The binder covered a patch of an OmpA-like domain-containing protein from Betaproteobacteria, where two helical stretches lie beside a loop. Much of this surface is nonpolar or aromatic, with charged side chains around it. The binder was a nanobody (VHH) of 113 residues, and numbering here runs sequentially along each chain instead of following an antibody scheme. All structures and binding effects described were predicted by computation, and none was measured at the bench.

Target sequence: MALAIQFEPNSSRVRPVSGPVLGTLVAAMQSPELKTSRFIIEGHADGRGAADRNLRLSQERADEVRLYLVALGVHPSRLRAVGKGASEPVRPGDPAAAENRRVRVVTVE

Starting nanobody: DVQLQASGGGSVQAGGSLRLSCVASQNTSNFGLVGWYRQVPGSQRERVALIFFDNPLYAGSVEGRFTISRDNAKNSIYLQMNNLKPEDSAVYYCRAVLRGDYWGQGTQVTVSS

This is the structural model for those sequences.
């Protein structure tokens, strides 16, 4: 499942507009279909700046999203936060594109 | 660190009302989650009401009776509790999430029949 929560440049803060998406995600994670599944919370950065900064920023984005999912009731053992830096752009031909700054949720069986 | 101070608890007869307040040591506008939880001795702390990025969520047992709100100008979170029942008796804790997960000390609510 690839839900995109987008971010401002140089920011790891979840924006208020993302609240409904996170709420829907928690409901899905607690549904009978997914209640035994685990998830990877992948952080991503755009292609601007140094690779080590992008890795740190992407990890912070993943950690922030994980914090809210846990706070909303998802058990912490079901969630692992991983930063990908800028290594997996949505738009490889446009590394600065805003949609590259995102968190993606991956179901792990 | 964020410090939270809860107040407004007390004793009230069934059918009565109380308003709980929670004052944060920092500006509350950036908290993605604020809320109220309650606990009776020997039980786990349970969710009562929360605001998650402008979306209020309530436990089924309190929906229609309790209203959560916040006033960011006063760094405060409120729980208006109406039509109180003896089963609402508990210690009530406020919670806030901003880069960390923070809890207030708690305020006792006692509802007598």
């Amino acid at each position: 499942m690839a839900l995109a929560i987008q971010f401002e440049p140089n920011s790891s803060r979840v924006r208020p507009v993302s609240g409904p998406v996170l709420g829907t995600l928690v409901a899905a994670m607690q549904s009978p279909e997914l209640k035994t599944s685990r998830f990877i919370i992948e952080g991503h950065a755009d292609g601007r700046g140094a690779a080590d900064r992008n890795l740190r920023l992407s990890q912070e984005r993943a950690d922030e999203v994980r914090l809210y999912l846990v706070a909303l009731g998802v058990h912490p053992s079901r969630l692992r936060a991983v930063g990908k830096g800028a290594s997996e752009p949505v738009r490889p031909g446009d590394p600065a594109a805003a949609e590259n700054r995102r968190v993606r949720v991956v179901t792990v069986e | 660190d964020v410090q939270l101070q809860a107040s407004g608890g007390g004793s009230v007869q069934a059918g009565g009302s109380l308003r709980l307040s929670c004052v944060a040591s920092q500006n509350t506008s950036n908290f993605g989650l604020v809320g109220w939880y309650r606990q009776v001795p020997g039980s786990q702390r349970e969710r009562v009401a929360l605001i998650f990025f402008d979306n209020p969520l309530y436990a089924g047992s309190v929906e229609g009776r309790f209203t959560i709100s916040r006033d960011n100008a006063k760094n405060s979170i409120y729980l208006q509790m109406n039509n109180l029942k003896p089963e609402d008796s508990a210690v009530y804790y406020c919670r806030a999430v901003l880069r960390g997960d923070y809890w207030g000390q708690g305020t006792q609510v006692t509802v007598s029949s």

On the target, one helical stretch supplied Pro16, Gly19, Leu22 and Gly23, and the other Glu64, Leu67, Tyr68, Ala71 and Leu72. The loop carried Arg13, Val14 and Arg15. In the starting model, the binder's CDR1 placed Asn30 against Arg13, Gly32 at Tyr68, and Leu33 on Ala71 and Leu72. CDR2 laid Phe52 and Phe53 across the nonpolar surface, while CDR3 reached Ala71 with Arg95, and Leu67 and Tyr68 with Val97. Each variant was made from, and compared with, the parent sequence, meaning the best design up to that point.

The first substitution was F53Y, in CDR2. It was predicted to hurt binding. The binder's Phe53 had rested on the target's Val14, Arg15, Pro16, Gly19 and Tyr68. Tyrosine added a hydrogen bond to the Val14 backbone but kept its packing only with Val14 and Pro16. The new bond apparently did not pay for the lost ring contacts, and the parent sequence stayed as it was.

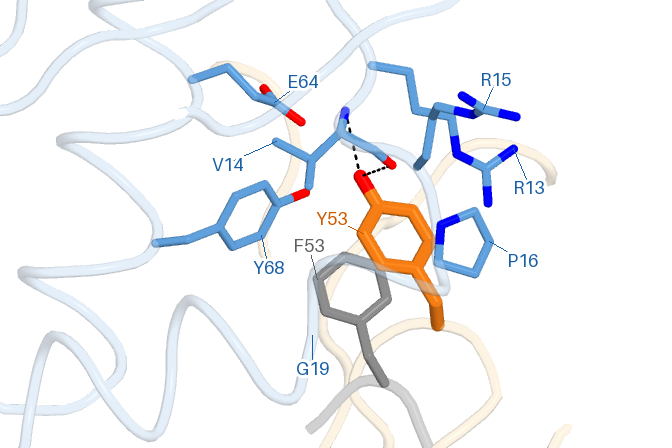
F53Y near the target's Val14, Arg15, Pro16, Gly19 and Tyr68, with the old side chain in gray, the new one in orange and target residues in blue. Here and below, any dashes link polar atoms that lie close in one sampled model; a bond that most other predictions lack is treated as absent in the text.

For F31M + F52W, the computed outcome was an improvement. In CDR2, Trp52 kept the contacts Phe52 had made with the target's Gly19, Leu22, Tyr68 and Leu72, and added a hydrogen bond to the Gly19 backbone. Tryptophan suits such a spot because it offers both a broad nonpolar face and a ring NH, and a glycine leaves the helix backbone accessible. The neighbouring Phe53 also gained contact with Leu22. In CDR1, Phe31 had made no lasting contact, and Met31 only grazed Tyr68. The contacts point toward Trp52, but the two effects were not separated. Both substitutions entered the parent sequence.

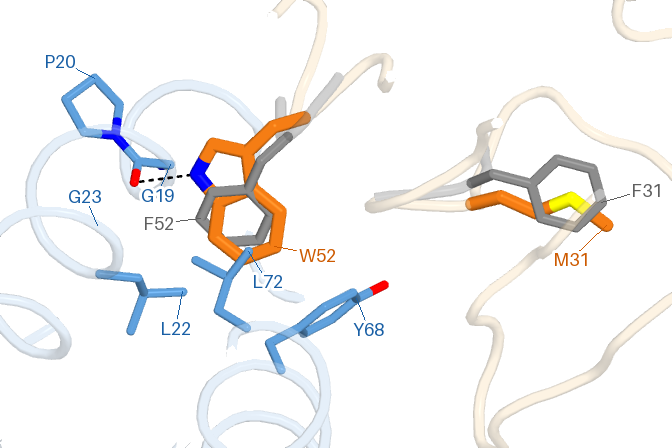
F31M + F52W, shown with the target's Gly19, Pro20, Leu22, Gly23, Tyr68 and Leu72.

M31L seemed to diminish predicted affinity sharply. The variant could not be placed on the target with any confidence. Since the binder's Met31 had only brushed the target's Tyr68, the contacts do not explain so large a loss. An effect on the shape of CDR1 is one possibility. Methionine was retained.

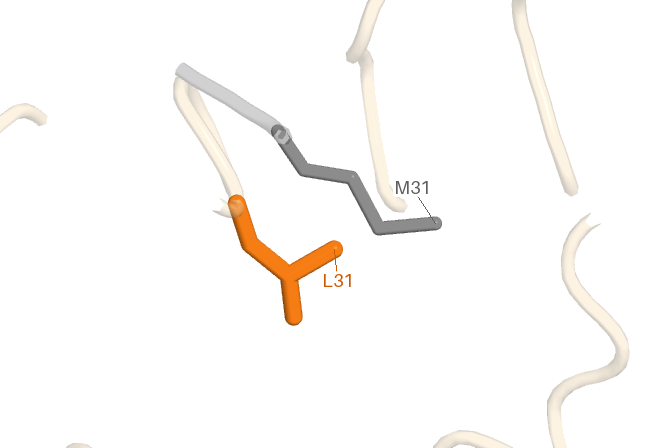
M31L, with no target residue near enough to be drawn.

The F53W form performed far worse than the parent sequence in the modelling. The binder's Phe53 had been fitted among the target's Val14, Arg15, Pro16, Gly19, Leu22 and Tyr68, whereas tryptophan gave no reliable bound arrangement. With tyrosine also unfavourable, this suggested a site closely matched to a plain phenyl ring.

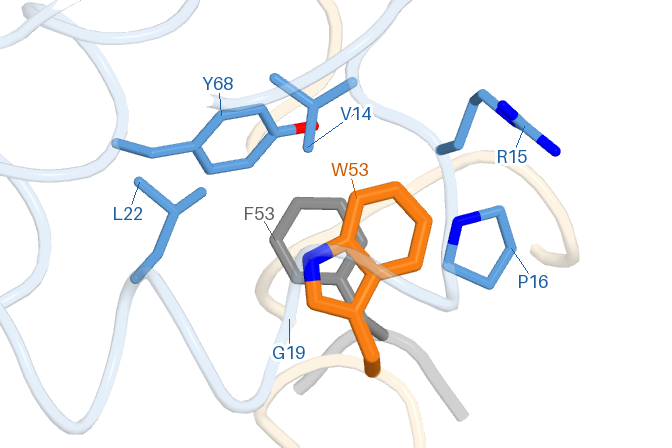
F53W, shown with the target's Val14, Arg15, Pro16, Gly19, Leu22 and Tyr68.

F53Y + N55I was predicted to weaken binding greatly. No dependable complex emerged to show what replaced the broad packing of Phe53. Asn55, also in CDR2, had lain just within reach of the target's Pro20. Tyrosine at position 53 had already been a liability alone, though in an earlier parent sequence, so the share due to isoleucine remained unknown. Neither substitution was kept.

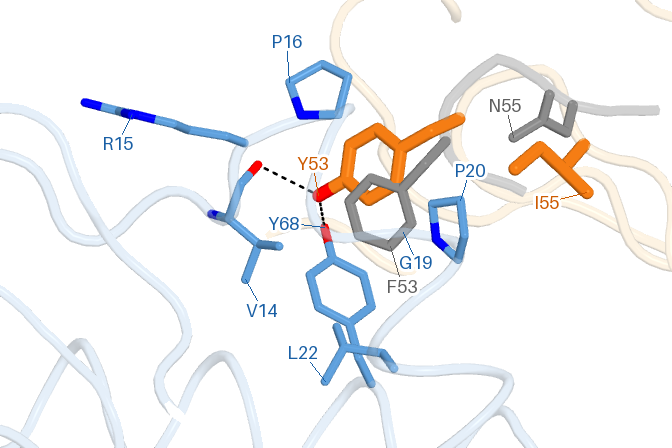
F53Y + N55I beside the target's Val14, Arg15, Pro16, Gly19, Pro20, Leu22 and Tyr68.

Next came G32D + V97I, which badly hurt predicted binding. In the parent sequence, the backbone of Gly32 in CDR1 had hydrogen-bonded to the target's Tyr68, and Val97 in CDR3 had sat against Leu67 and Tyr68. The variant had no trustworthy placement. Both substitutions added bulk around the same target tyrosine, and one added charge, but this pair alone could not show which mattered.

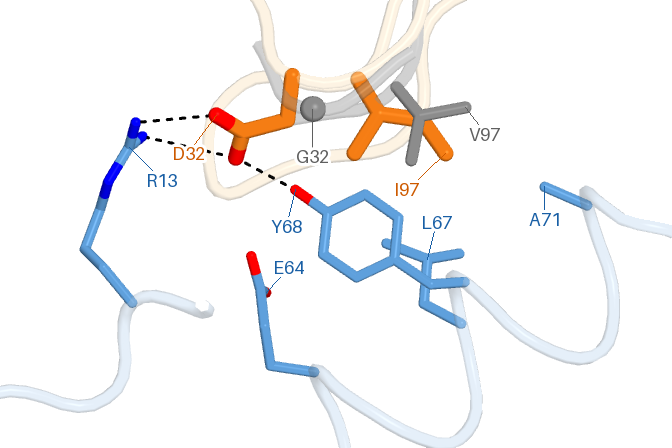
G32D + V97I, shown with the target's Arg13, Glu64, Leu67, Tyr68 and Ala71.

The computed outcome of S29G + F53Y was a large loss. Ser29 in CDR1 had made only glancing contact with the target's Arg13, while Phe53 had been central to the interface. Again the model settled on no convincing complex. Glycine may have loosened CDR1, but the recurring tyrosine was at least as plausible a cause, and the pair was dropped.

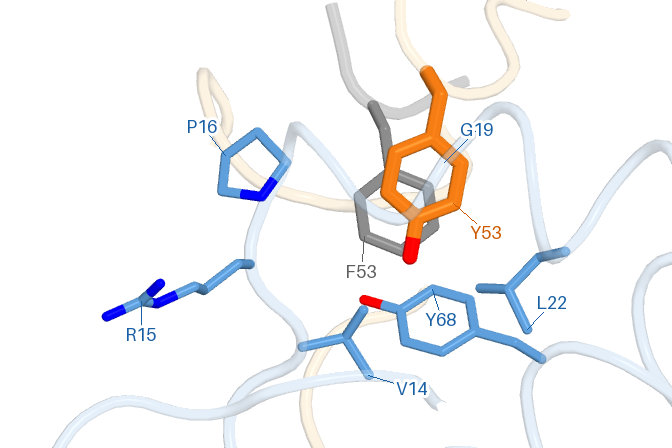
The F53Y substitution of this variant, near the target's Val14, Arg15, Pro16, Gly19, Leu22 and Tyr68.

N30W + R95M appeared to lower modelled affinity severely. Asn30 in CDR1 had both packed against and hydrogen-bonded to the target's Arg13. Arg95 in CDR3 had lain on Ala71 and bonded to its backbone, an interaction that a methionine side chain cannot reproduce. With both positions changed and no credible bound structure, the loss could not be assigned to either. The parent sequence was unchanged.

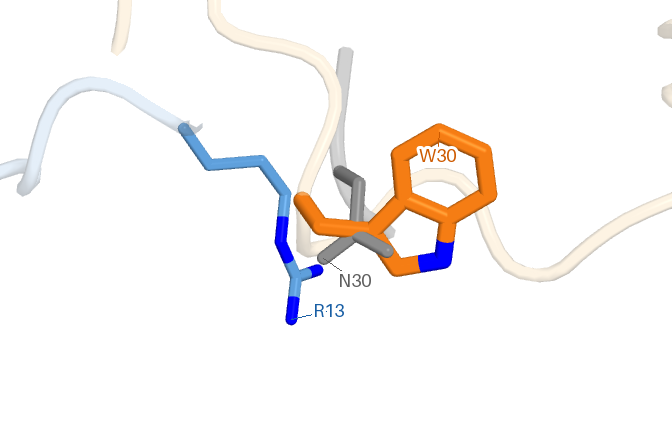
The N30W substitution of this variant, beside the target's Arg13.

Against the target, the G32V form was computed to perform far worse than the parent sequence. The backbone hydrogen bond from the binder's Gly32 to the target's Tyr68 gave way to a complex too uncertain to interpret. Glycine permits close approach and backbone angles that a branched residue handles poorly, and either property may have been needed here.

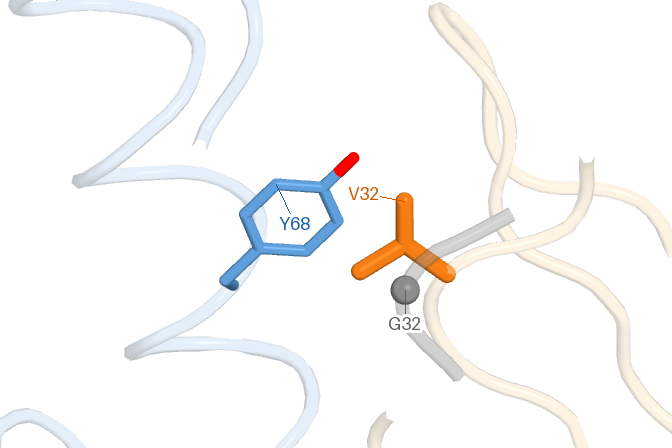
G32V next to the target's Tyr68.

G32D on its own was predicted to weaken binding drastically. It too left no reliable placement where Gly32 had bonded to the target's Tyr68. Aspartate was therefore sufficient for a loss like that of the earlier pair, leaving the effect of V97I unresolved. Because a nonpolar and an acidic replacement both fared poorly, the likely problem was having a side chain there at all.

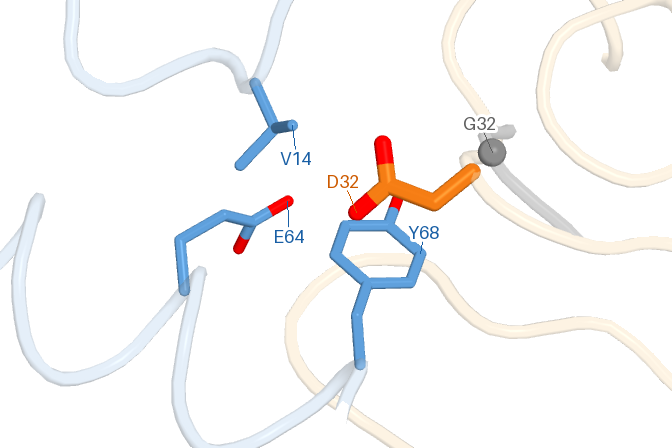
G32D laid onto the pose of the parent sequence, with the target's Val14, Glu64 and Tyr68.

The following variant carried L98G, in CDR3. It helped predicted binding. Leu98 had made no persistent contact with the target, and Gly98 only skimmed Glu64, Leu67 and Tyr68. The clearer changes were on either side: the binder's Val97 gained packing on Ala71, and the backbone of its Arg99 formed a hydrogen bond to Glu64. Removing the side chain probably let the loop settle closer to the helix, so that its neighbours made the useful contacts. L98G joined the parent sequence.

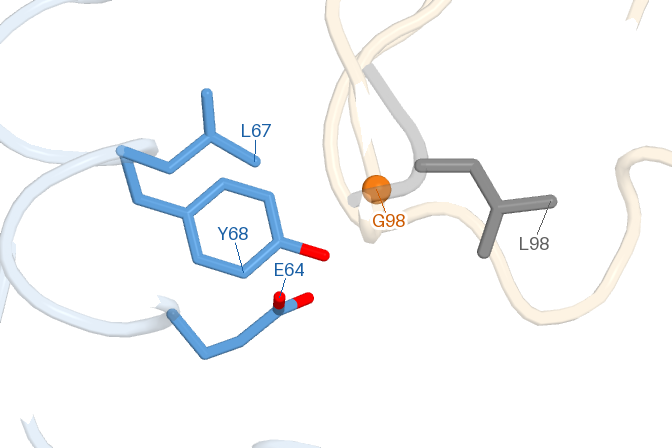
L98G, shown with the target's Glu64, Leu67 and Tyr68.

For N30W + R99G, the predicted result was a gain. Trp30 gave up the hydrogen bond that Asn30 had made with the target's Arg13 but still packed against that residue, and an indole ring is a natural partner for an arginine side chain. Gly99 lost the bond from Arg99 to the target's Ser12 while keeping the backbone bond to Glu64. The design thus improved despite shedding hydrogen bonds, which the contacts alone do not explain, and neither substitution could be credited separately. Tolerance of Trp30 here cast suspicion on R95M in the earlier pair, although the background had changed. Both new residues were carried forward.

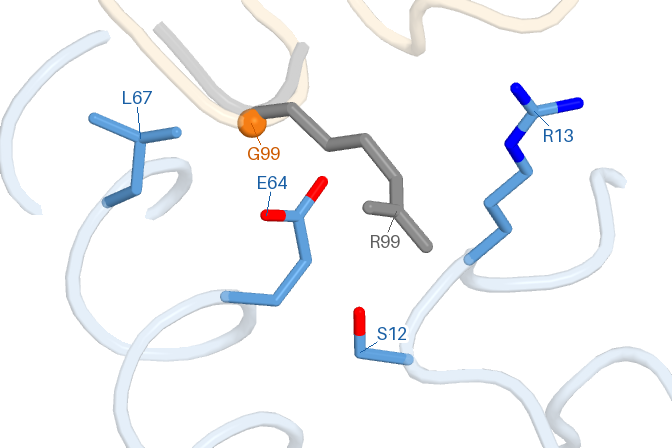
The R99G substitution of this variant, with the target's Ser12, Arg13, Glu64 and Leu67.

F53W + G98F seemed to cut predicted affinity steeply. Trp53 still reached the target's Val14, Pro16, Gly19 and Tyr68 but lost Leu22. Phe98 lay against Arg13 instead of following the helix at Glu64, Leu67 and Tyr68 as glycine had. Elsewhere, the binder's Leu33 gained contact with Leu72, but Arg95 lost its bond to the Ala71 backbone. The added bulk may have shifted the binder's seating, and the pair was not adopted.

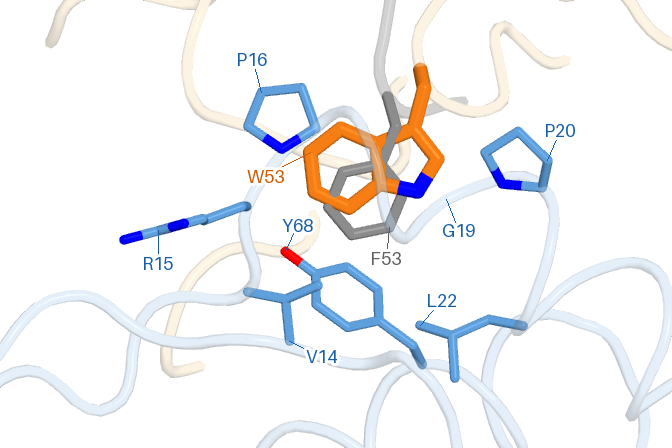
The F53W substitution of this variant, among the target's Val14, Arg15, Pro16, Gly19, Pro20, Leu22 and Tyr68.

The G32V + W52Y form fell far below the parent sequence in the calculations. Val32 touched the target's Tyr68 but lacked the backbone hydrogen bond of glycine. Tyr52 kept Gly19 and Leu72 while losing Leu22, Tyr68 and the bond to the Gly19 backbone. The binder's Phe53 also came off Tyr68, and Arg95 no longer bonded to Ala71. New packing by Leu33 on Tyr68 and Leu72 evidently did not compensate. Since G32V had been damaging alone, the cost of W52Y was uncertain.

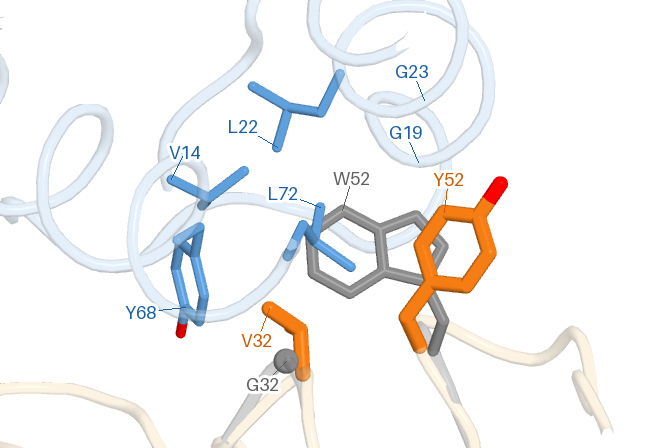
G32V + W52Y, shown with the target's Val14, Gly19, Leu22, Gly23, Tyr68 and Leu72.

F53Y + G99L was predicted to weaken binding. Tyr53 again bonded to the target's Val14 backbone, and its packing shrank to Pro16 and Gly19. Leu99 preserved the backbone bond to Glu64 and added contact with Ser12 and Glu64. The binder's Leu33 picked up Leu72, while Arg95 lost its bond to Ala71. This resembled the trade seen with F53Y alone, so leucine could not be judged separately. The parent sequence stood.

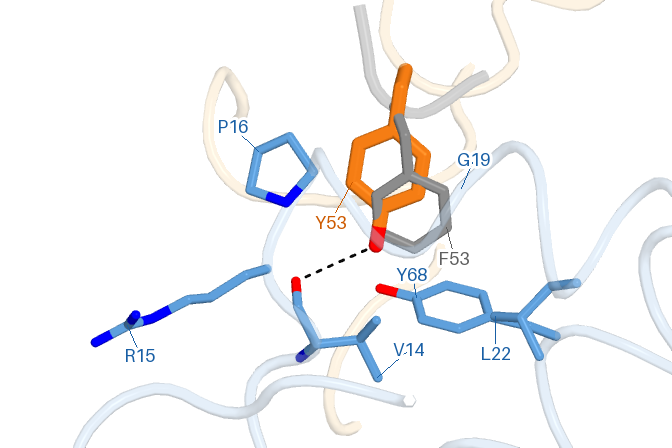
The F53Y substitution of this variant, with the target's Val14, Arg15, Pro16, Gly19, Leu22 and Tyr68.

Then came G98M, which did substantial harm to predicted binding. Gly98 had lightly touched the target's Glu64, Leu67 and Tyr68, and Met98 made similarly faint contact with Arg13, Glu64 and Tyr68. That small difference does not account for the size of the loss. However, leucine, methionine and a phenylalanine-containing variant had all done worse than glycine here, consistent with a loop that needed flexibility or clearance. Glycine was retained.

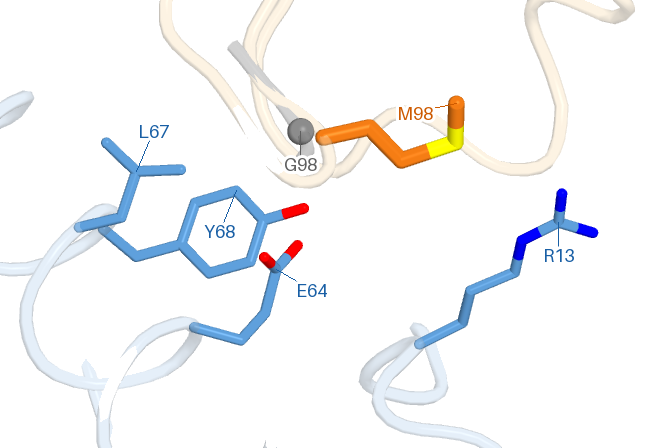
G98M near the target's Arg13, Glu64, Leu67 and Tyr68.

The computed outcome of G100N was essentially no change. Both glycine and asparagine at this CDR3 position only grazed the target's Leu67. The binder's framework residue Arg47 lost a hydrogen bond to the Leu72 backbone without an evident penalty. Position 100 appeared more forgiving than position 98, but the substitution offered no advantage and was not kept.

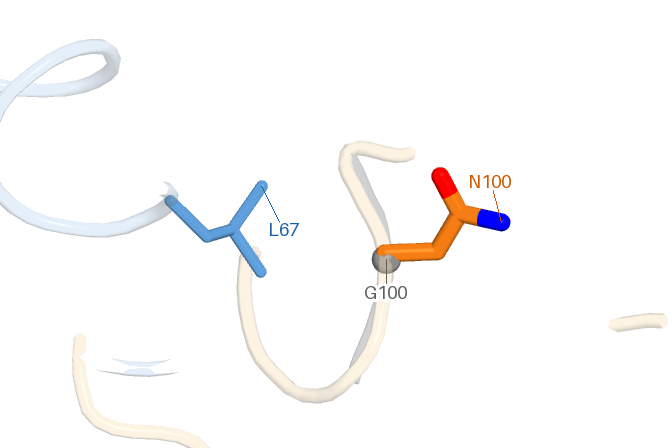
G100N beside the target's Leu67.

The best design overall was the parent sequence carrying N30W + F31M + F52W + L98G + R99G. It was predicted to bind far better than the starting nanobody, and its interface was modelled with confidence.

Final nanobody: DVQLQASGGGSVQAGGSLRLSCVASQNTSWMGLVGWYRQVPGSQRERVALIWFDNPLYAGSVEGRFTISRDNAKNSIYLQMNNLKPEDSAVYYCRAVGGGDYWGQGTQVTVSS

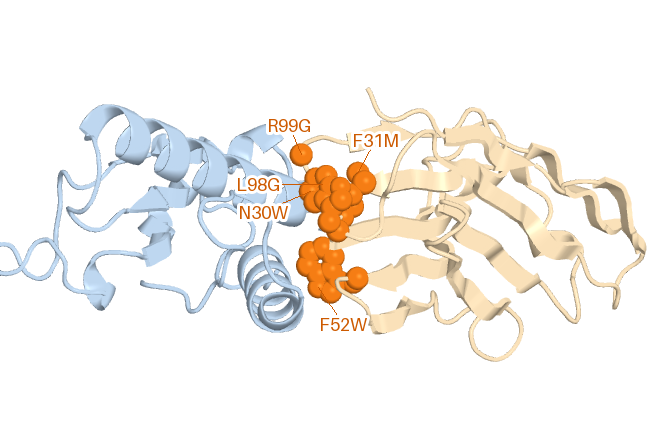
The whole final complex, with the target in pale blue, the binder in pale orange and the side chains that differ from the start as orange spheres.

The predictions favored a binder that covers the target's Gly19, Leu22, Tyr68 and Leu72 with closely fitted aromatic rings. At binder position 52, the preferred design had tryptophan, combining packing with a hydrogen bond to the Gly19 backbone. At position 53, the models favored phenylalanine, spanning Val14, Pro16 and the helical surface. Around this core, Trp30 lay on the target's Arg13, Val97 covered Leu67, Tyr68 and Ala71, and Arg95 and Arg47 bonded to the backbone at Ala71 and Leu72. The Arg95 bond was missing from several poorer variants, though its value was never isolated, while the Arg47 bond appeared dispensable.

The predictions also favored glycine at binder positions 32 and 98, probably because it lets the loops approach the helix bearing Tyr68 and Glu64. Position 99 bonded to Glu64 through its backbone with every side chain tried, and glycine sufficed. The changes to avoid, according to these models, were tyrosine or tryptophan at 53, valine or aspartate at 32, bulky side chains at 98, and leucine in place of Met31. An added hydrogen bond appeared worthwhile only when the surrounding packing was preserved.